Designing an antibody Fv against a cyclic nucleotide-binding domain-containing protein

The target is a cyclic nucleotide-binding domain-containing protein from Nitrososphaerota.

Target sequence (residues named without a prefix): MGEIGEVMHLARSGRLIVKLSSEARPGEILVDASGKRVGKIAELIGPVKAPYASVIPMTDRTAKLVGAKVFSAGMAKPARRQRR

Starting Fv (heavy chain H: and light chain L:, each numbered sequentially): VH: QVQLTESGPGLVAPSQSLSITCTVSGFSLTSSIFHWVRQPPGKGLEWLVVIPILGNTAYNSALKSRLSISKDNSKSQVFLKMNSLQTDDTAMYYCAREYDGLYWGQGTTLTVSS VL: DIELTQSPATLSVTPGDSVSLSCRASQSIIKAVHWYQQKSHESPRLLIKYSDELDSGIPSRFSGSGSGTDFTLSINSVETEDFGMYFCQQSLVAELTFGGGTKLEIK

A model of the two together, with the target as the first chain:
């Protein structure tokens, strides 16, 4: 399982900003080196030579993720529409 | 101290619907990840559904057409609904909070019988 | 689905013995496995998280190891209160799965 990148910081929006070291796609689920869920890639940002990902967190403990290496656990399944 | 308490109807006839409630205390629903898991008598554990922090749900694929989940943040309650009950839906139903691993409520028994 | 296969199905031991319980995943889950004890008529109790991290309040005779697909729960010198069912569970993806369990029983 290859490294996707590294968590650089938590943005004001609540998104995690990941510096990418390999190809990644929106919808990918990211985990840390132990397999703990980090988040889902929402969008790719930054220059083509130095891309980043904006990641929706899937953990309640985002502050300790800064500096963590992240890995792909596959693509997110479509969310089911919640009842109103 | 975090506490999870399940409550439900106990006995339901086949083809009816289940509605069970998990009441939580000691933490906020909006900052926690919750699961429902069931266990038929004398058998293993079967995951049903998760509500993640952002409210997007995922369901056990074999059951997804019959399941729905919702929450009421003001009442600190999570609700599980299951339609078209059959006798093999008889089980102990647990809610669980995910915090690295799962921390479980005490469960509520559902019996589906005529 | 990520399948977890536990073995053996039943393990009969005398108090004081040391034992190891196996959990095997159908694909790599890194260290995203958790272990639970369930005694008769009780809810599951978390023992080990992320393969080898002991949960708060769990006796040190319990330990876990493994990475990738093969995981082990070890009990060093089984005590009478340890008899019951043991389940592994993966959390690599949000659609959780459980092993079928190992029953630890008195010989």
């Amino acid at each position: 399982m290859g490294e996707i990148g590294e968590v650089m910081h938590l943005a004001r929006s609540g998104r995690l900003i990941v510096k990418l070291s390999s190809e990644a796609r929106p919808g990918e689920i990211l985990v840390d080196a132990s397999g703990k869920r980090v988040g889902k890639i929402a969008e790719l940002i930054g220059p083509v030579k130095a891309p980043y990902a904006s990641v929706i967190p899937m953990t309640d403990r985002t502050a300790k993720l800064v500096g963590a290496k992240v890995f792909s656990a596959g693509m997110a399944k479509p969310a089911r529409r919640q009842r109103r | 101290q975090v506490q999870l308490t399940e409550s439900g109807p106990g006995l339901v006839a086949p083809s009816q619907s289940l509605s069970i409630t998990c009441t939580v205390s000691g933490f906020s629903l909006t900052s926690s990840i919750f699961h429902w898991v069931r266990q038929p008598p004398g058998k293993g554990l079967e995951w049903l559904v998760v509500i993640p922090i952002l409210g997007n749900t995922a369901y056990n694929s074999a059951l997804k057409s019959r399941l729905s989940i919702s929450k009421d943040n003001s009442k600190s309650q999570v609700f599980l609904k299951m339609n078209s009950l059959q006798t093999d839906d008889t089980a102990m139903y647990y809610c669980a909070r995910e915090y690295d691993g799962l921390y479980w409520g005490q469960g509520t028994t559902l019996t589906v019988s005529s | 689905d990520i399948e977890l296969t536990q073995s053996p199905a039943t393990l009969s031991v005398t108090p004081g013995d040391s034992v190891s319980l196996s959990c095997r995943a159908s694909q790599s889950i890194i260290k995203a496995v958790h272990w639970y004890q369930q005694k008769s008529h009780e809810s599951p109790r978390l023992l080990i998280k992320y393969s080898d991290e002991l949960d708060s309040g769990i006796p040190s005779r319990f330990s876990g190891s493994g990475s990738g697909t093969d995981f082990t729960l070890s009990i060093n010198s089984v005590e009478t209160e340890d008899f019951g069912m043991y389940f592994c569970q993966q959390s690599l993806v949000a659609e959780l799965t459980f092993g079928g369990g190992t029953k630890l029983e008195i010989k």

All structures and binding effects here come from computation, not experiment.

The first design makes the change L:Y50K, which is predicted to be severely damaging. In the starting Fv, this CDR-L2 tyrosine lies against the target's K36, while the lysine variant cannot be placed on the target with confidence. Replacing an aromatic surface with a positive charge beside another lysine is a plausible cause. The starting Fv remains the incumbent, the best design so far.

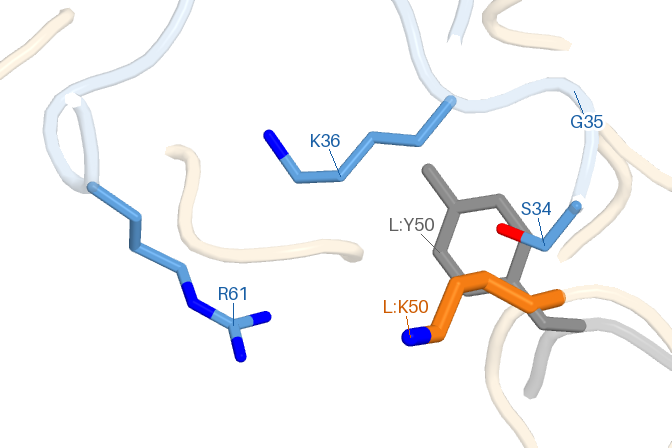
L:Y50K near S34, G35, K36 and R61, with the old side chain in gray, the new one in orange and target residues in blue. Here and below, any dashes link polar atoms that lie close in one sampled model; a bond that most other predictions lack is treated as absent in the text.

Next comes H:F34I + L:I30V + L:L92Y, predicted to be tolerated with no clear gain. H:34 has no lasting contact with the target in either form. The smaller valine at L:30 still covers M1, S34 and G35, and the tyrosine at L:92 meets V31, G35 and A73 just as leucine does. The same surfaces stay covered, and the incumbent stands.

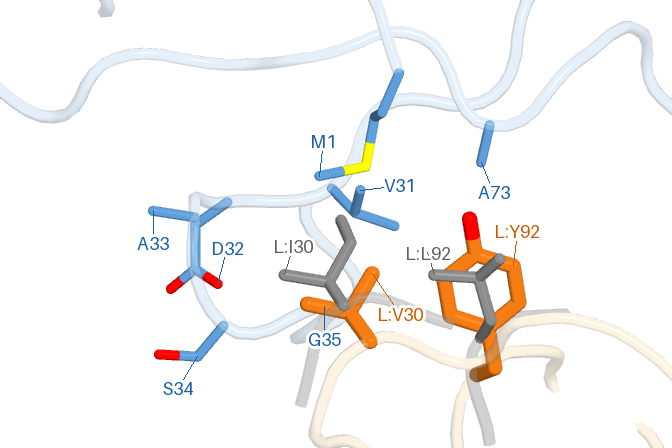
L:L92Y and L:I30V beside M1, V31, S34, G35 and A73.

H:Y99S, in CDR-H3, is predicted to be advantageous. The tyrosine rests against D60 and R61, whereas serine hydrogen-bonds to both. H:D100 also settles against R61, although L:K49 comes near that arginine's like charge. A small hydroxyl side chain seems to suit this charged pair better than a bulky ring. This design becomes the incumbent.

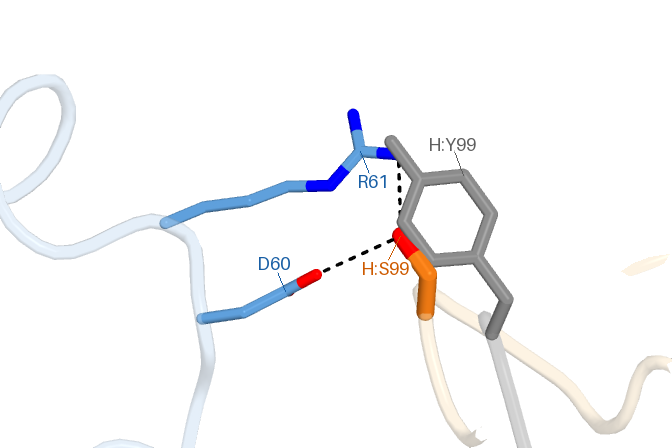
H:Y99S with the target's D60 and R61.

Changing that serine again, with H:S99E, is predicted to be highly damaging. Glutamate gives up the hydrogen bonds and only grazes R61, and H:D100 no longer nestles against the arginine. An acid might look like a good partner for R61, but it probably fits poorly with D60 next door. Serine stays.

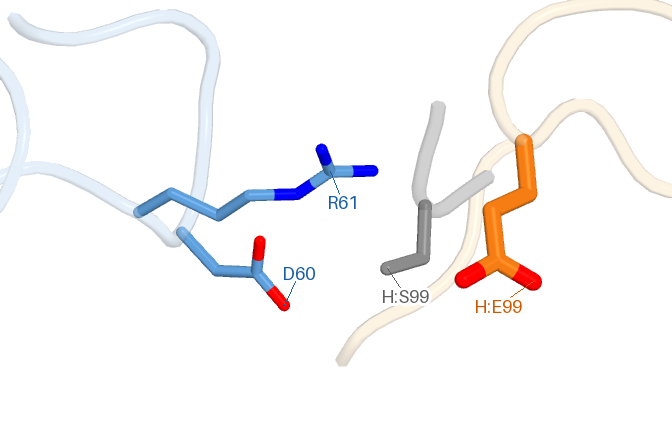
H:S99E next to D60 and R61.

For H:E98Q + H:D100Q + L:Y50D, the predicted effect is very damaging, and the variant has no reliable bound model. It neutralizes the CDR-H3 acids that form salt bridges with R37 and R61, and removes the ring lying against K36. Any of these losses could matter, and this design cannot separate them.

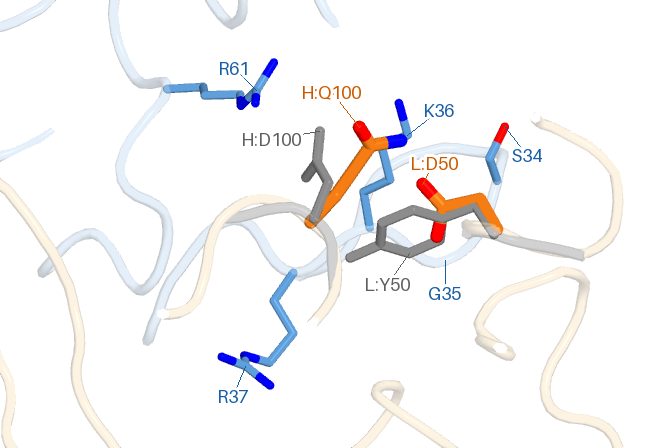
L:Y50D and H:D100Q near K36, R37 and R61, with the variant laid onto the earlier design's pose.

L:A94S is predicted to be tolerated. This CDR-L3 alanine only brushes R37 and M58. Serine makes firmer contact with R37, and L:K49 is no longer close to R61, but neither difference yields a net benefit. The incumbent keeps its alanine.

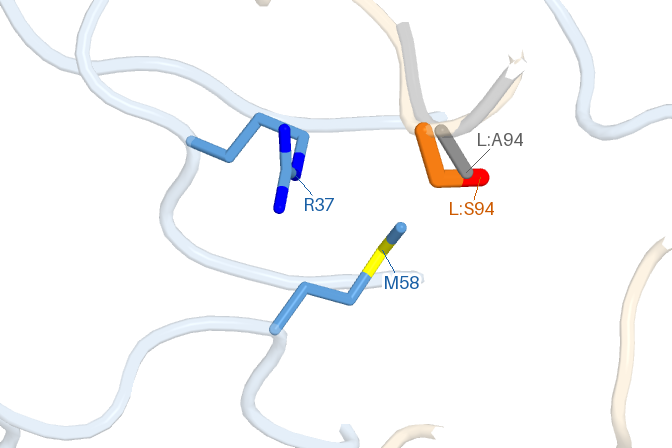
L:A94S beside R37 and M58.

With H:P52Y, in CDR-H2, the prediction is strongly advantageous. Proline makes no consistent contact with the target, while tyrosine reaches M58, whose flexible, nonpolar side chain is a good partner for a ring. Nearby residues join in: H:I33 meets D60, H:L54 meets P57 and H:N56 meets I56. The benefit likely reflects both the ring itself and a closer fit of the surrounding loops. The change is carried forward.

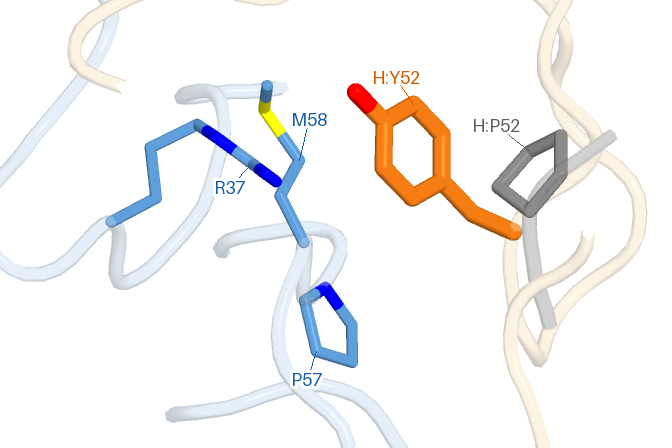
H:P52Y with R37, P57 and M58.

H:S99E returns on this new background and is predicted to be damaging. This time glutamate does form a salt bridge with R61, but it displaces serine's hydrogen bonds to D60 and R61. H:D100 loses its snug contact with R61, and the bridge from L:E95 to K77 disappears. A new ion pair apparently does not repay what is lost around it, so serine is retained.

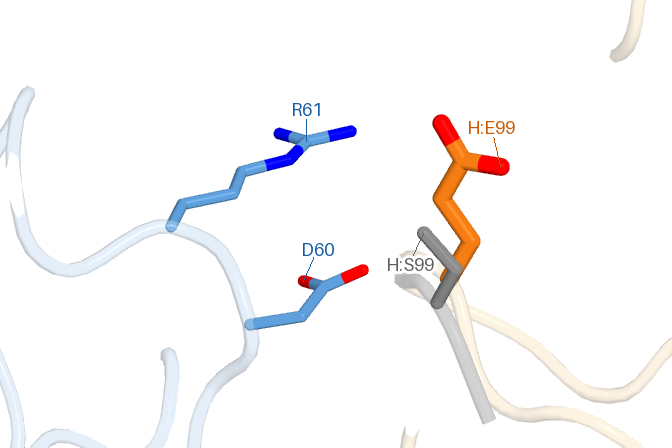
H:S99E on the H:Y52 background, with D60 and R61.

The combination H:N56M + L:L92Y + L:E95Y is predicted to be advantageous. Methionine at H:56 extends asparagine's contact with I56 to K40 and M58. Tyrosine at L:92 adds V31 to the G35 and A73 that leucine touches in the incumbent, and L:95 trades a salt bridge with K77 for a ring lying against it.

Around these changes, H:Y52 gains R37, H:L54 gains R15 and H:I53 moves from D60 to P57, while a salt bridge between L:E53 and K36 is lost. Broader nonpolar coverage may explain the gain, though no single change can take the credit. All three enter the incumbent.

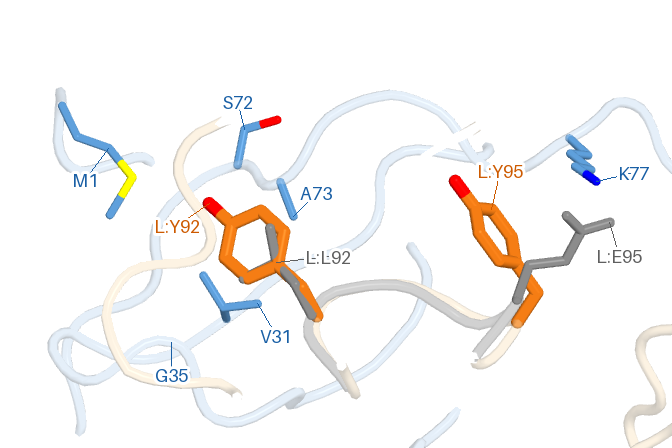
L:L92Y and L:E95Y with V31, G35, A73 and K77.

In CDR-L1, L:K31R is predicted to be tolerated. The hydrogen bond from this position to S34 runs backbone to backbone, so it survives the swap. Arginine adds some contact with S34 without a clear advantage, and lysine stays.

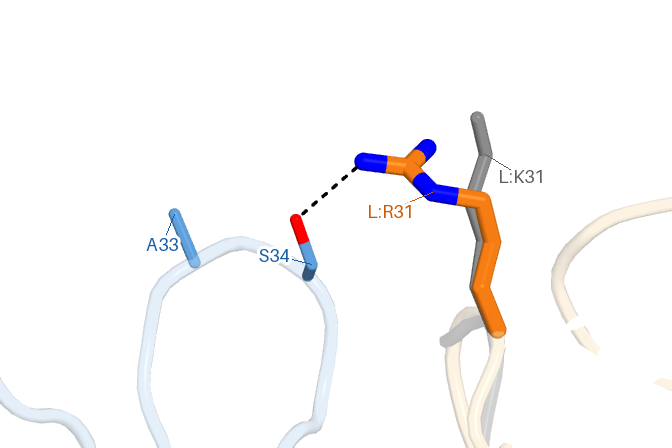
L:K31R beside A33 and S34.

H:S99E + L:I30N + L:Y92Q is predicted to be heavily damaging. Glutamate sits near the like charge of D60 in place of serine's hydrogen bonds. Asparagine at L:30 leaves M1, S34 and G35 and only skims A73, and glutamine at L:92 exchanges the ring's broad contact for a hydrogen bond to the A73 backbone. The backbone bond from L:K31 to S34 also goes.

New polar contacts, from L:Y50 to the R37 backbone and from L:E53 to K36, do not rescue the design. Stripping hydrophobic cover from this patch probably hurts, but H:S99E is already unfavorable alone, so the blame cannot be apportioned.

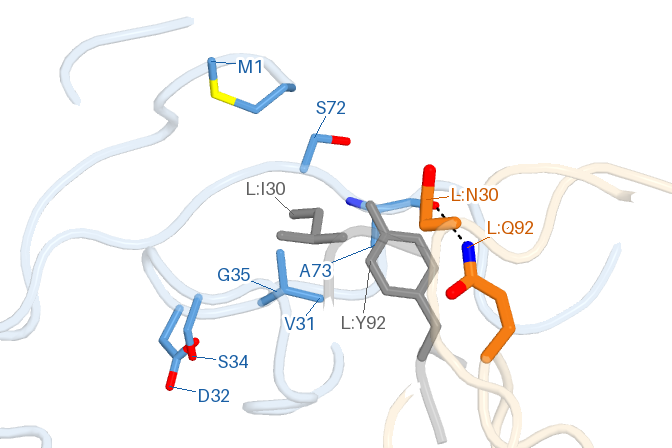
L:Y92Q and L:I30N near M1, V31, S34, G35 and A73.

The single change H:Y52L is predicted to be damaging. Leucine still reaches M58 but not R37, and H:M56 loses its own contact with M58. Hydrophobicity alone therefore seems insufficient here: the longer, flat tyrosine can span both target residues and may help seat its neighbor. The incumbent keeps it.

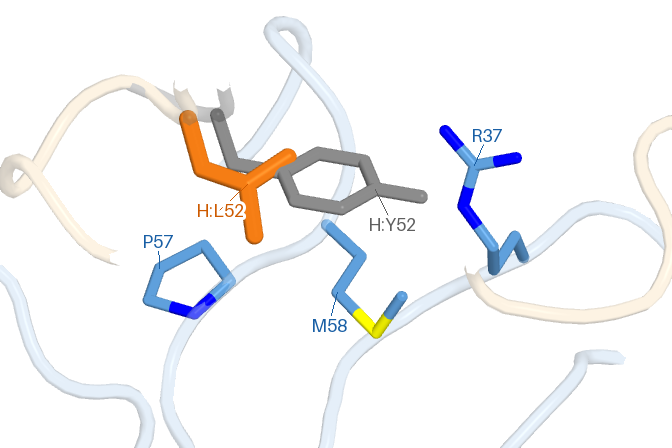
H:Y52L with R37, P57 and M58.

L:Y95K is predicted to be tolerated. Unlike tyrosine, which leans on K77, lysine finds no stable partner. The contact from H:Y52 to R37 and a hydrogen bond from L:V93 to the R37 backbone also drop out. The contacts do not explain why this costs so little, but the result suggests that the ring at L:95 is dispensable. The incumbent is unchanged.

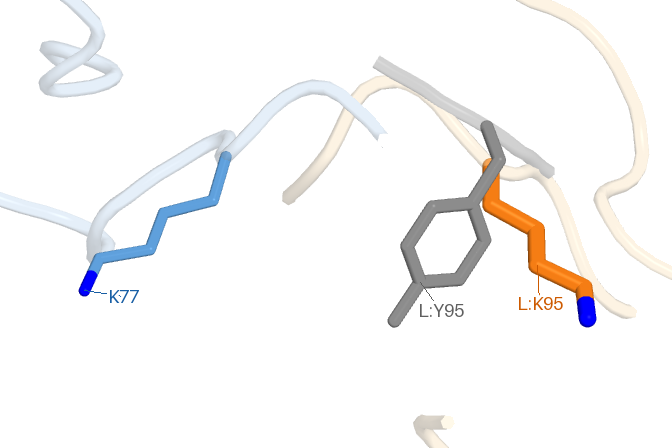
L:Y95K near the target's K77.

Combining H:I33Y + H:Y52D + L:Y95H is predicted to be severely damaging. Isoleucine at H:33, in CDR-H1, sits against T59 and D60, whereas the larger tyrosine makes only glancing contact with R37 and M58. Aspartate at H:52 and histidine at L:95 both fail to engage the target.

The Fv shifts its position, bringing L:A32 onto G35 but pulling H:I53 off P57 and H:L54 off G14 and R15. Loss of the H:52 ring is a reasonable suspect given the leucine result, although the other changes may contribute. None is kept.

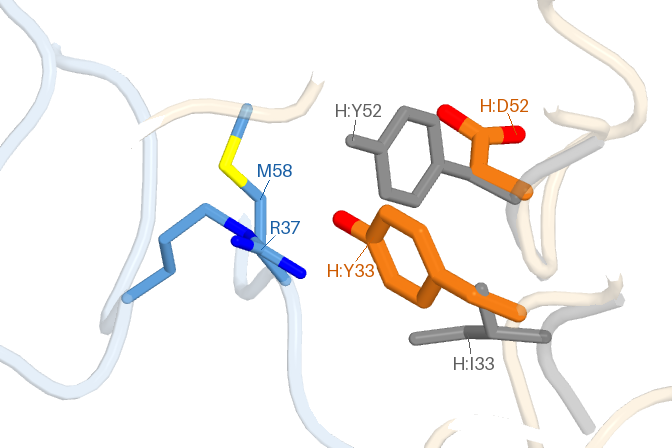
H:I33Y and H:Y52D near R37 and M58, with the old binder laid onto the new pose.

The prediction for L:I30L is that it is tolerated. Leucine covers M1, S34 and G35 just as isoleucine does, and as valine does in the earlier combination. The site appears to accept aliphatic side chains of differing shape. With nothing gained, isoleucine remains.

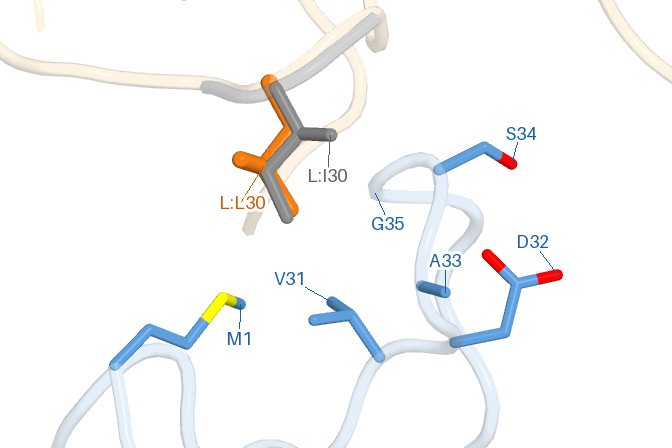
L:I30L beside M1, S34 and G35.

H:A58D + L:Y92F + L:A94S is also predicted to be tolerated. Phenylalanine preserves the contacts with V31, G35 and A73, suggesting that the tyrosine hydroxyl is not essential. Aspartate at H:58 comes just within reach of K77 and P78, where alanine has no regular contact, and serine at L:94 remains only loosely involved. L:E53 regains its bridge to K36 as L:V93 loses its bond to R37. The incumbent holds.

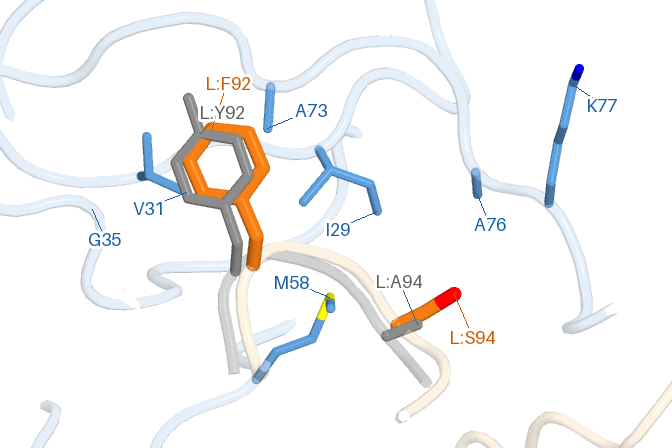
L:Y92F and L:A94S among V31, G35, R37, M58, A73 and K77.

H:R97T + L:S91D + L:Y95F comes out as damaging in the prediction. H:97 loses a faint contact with D60, and phenylalanine at L:95 does not hold on to K77. Aspartate at L:91 keeps the backbone hydrogen bond with R37 but forms no salt bridge to it. H:Y52 loses R37, while L:E53 pairs with K36. Similar losses are harmless with L:Y95K, so the contacts leave the cause unclear. These changes are dropped.

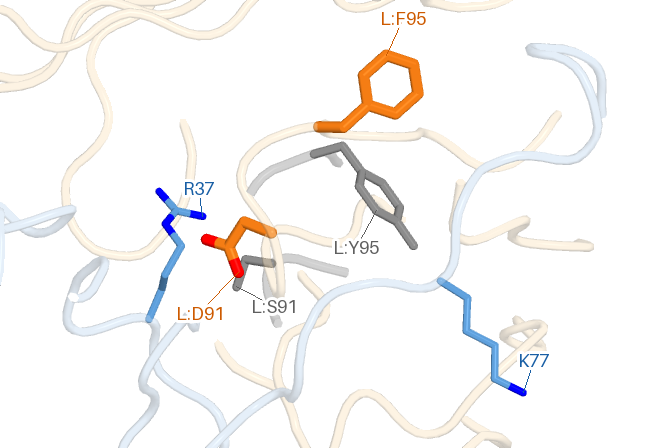
L:S91D and L:Y95F with R37 and K77.

L:Y50W is predicted to be tolerated. Tryptophan lies against K36 as tyrosine does, and L:E53 forms its bridge to that lysine, with no overall gain. Set beside the lysine variant and the combination containing aspartate, this suggests that an aromatic face suits L:50 better than a charge of either sign. Tyrosine stays.

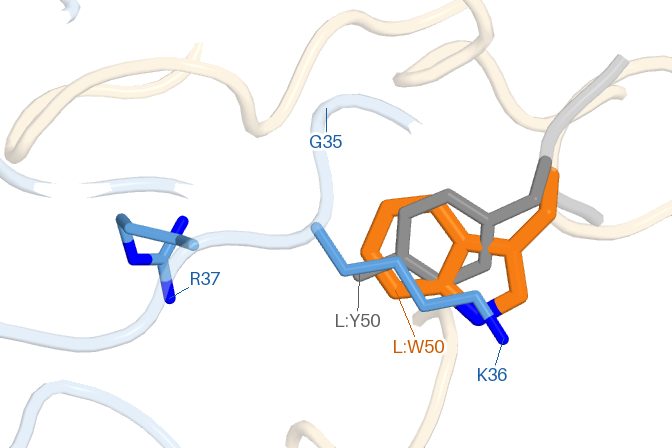
L:Y50W beside G35, K36 and R37.

The best design overall is the incumbent carrying H:P52Y + H:N56M + H:Y99S + L:L92Y + L:E95Y. It is predicted to bind far better than the starting Fv, and its interface is modelled with confidence.

Final sequence: VH: QVQLTESGPGLVAPSQSLSITCTVSGFSLTSSIFHWVRQPPGKGLEWLVVIYILGMTAYNSALKSRLSISKDNSKSQVFLKMNSLQTDDTAMYYCARESDGLYWGQGTTLTVSS VL: DIELTQSPATLSVTPGDSVSLSCRASQSIIKAVHWYQQKSHESPRLLIKYSDELDSGIPSRFSGSGSGTDFTLSINSVETEDFGMYFCQQSYVAYLTFGGGTKLEIK

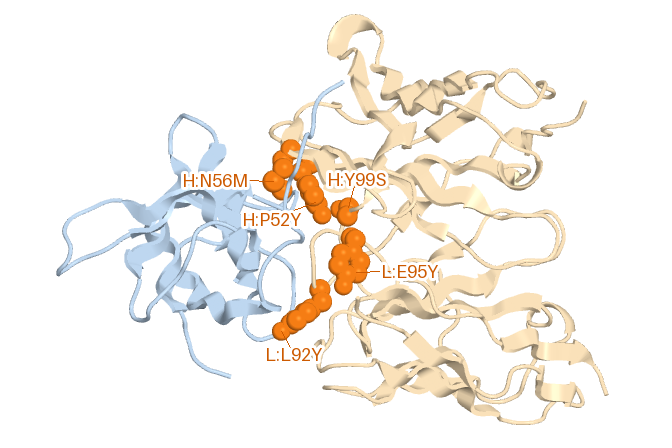
The whole final complex, with the target in pale blue, the binder in pale orange and side chains that differ from the start as orange spheres.

For this target, the predictions favor broad, largely nonpolar coverage of the stretch from I56 to D60. The clearest preference is for tyrosine at H:52, spanning M58 and R37, where both proline and leucine fare worse. It is accompanied by H:I33 against T59 and D60, H:I53 and H:L54 against P57, and H:M56 across K40, I56 and M58, though these positions are not tested alone.

At the charged patch, the predictions favor a small, neutral hydrogen-bonding side chain at H:99, with serine engaging D60 and R61. On either side, H:E98 pairs with R37 and H:D100 with K36 and R61. Both acids look worth keeping, although they are only removed in a combined change.

On the light chain, the favored pattern is an aromatic ring at L:50 against K36, an aliphatic residue at L:30 over M1, S34 and G35, and a large hydrophobic residue at L:92 over V31, G35 and A73. Backbone hydrogen bonds tie L:31 to S34 and L:91 to R37, while L:31, L:94 and L:95 each accept an alternative side chain.

The clearest things to avoid are glutamate at H:99, lysine at L:50 and a smaller replacement for the ring at H:52. Polar residues at L:30 and L:92 are suspect on weaker evidence. Although the site is rich in lysine and arginine, adding acids brings no predicted gain in any of these designs.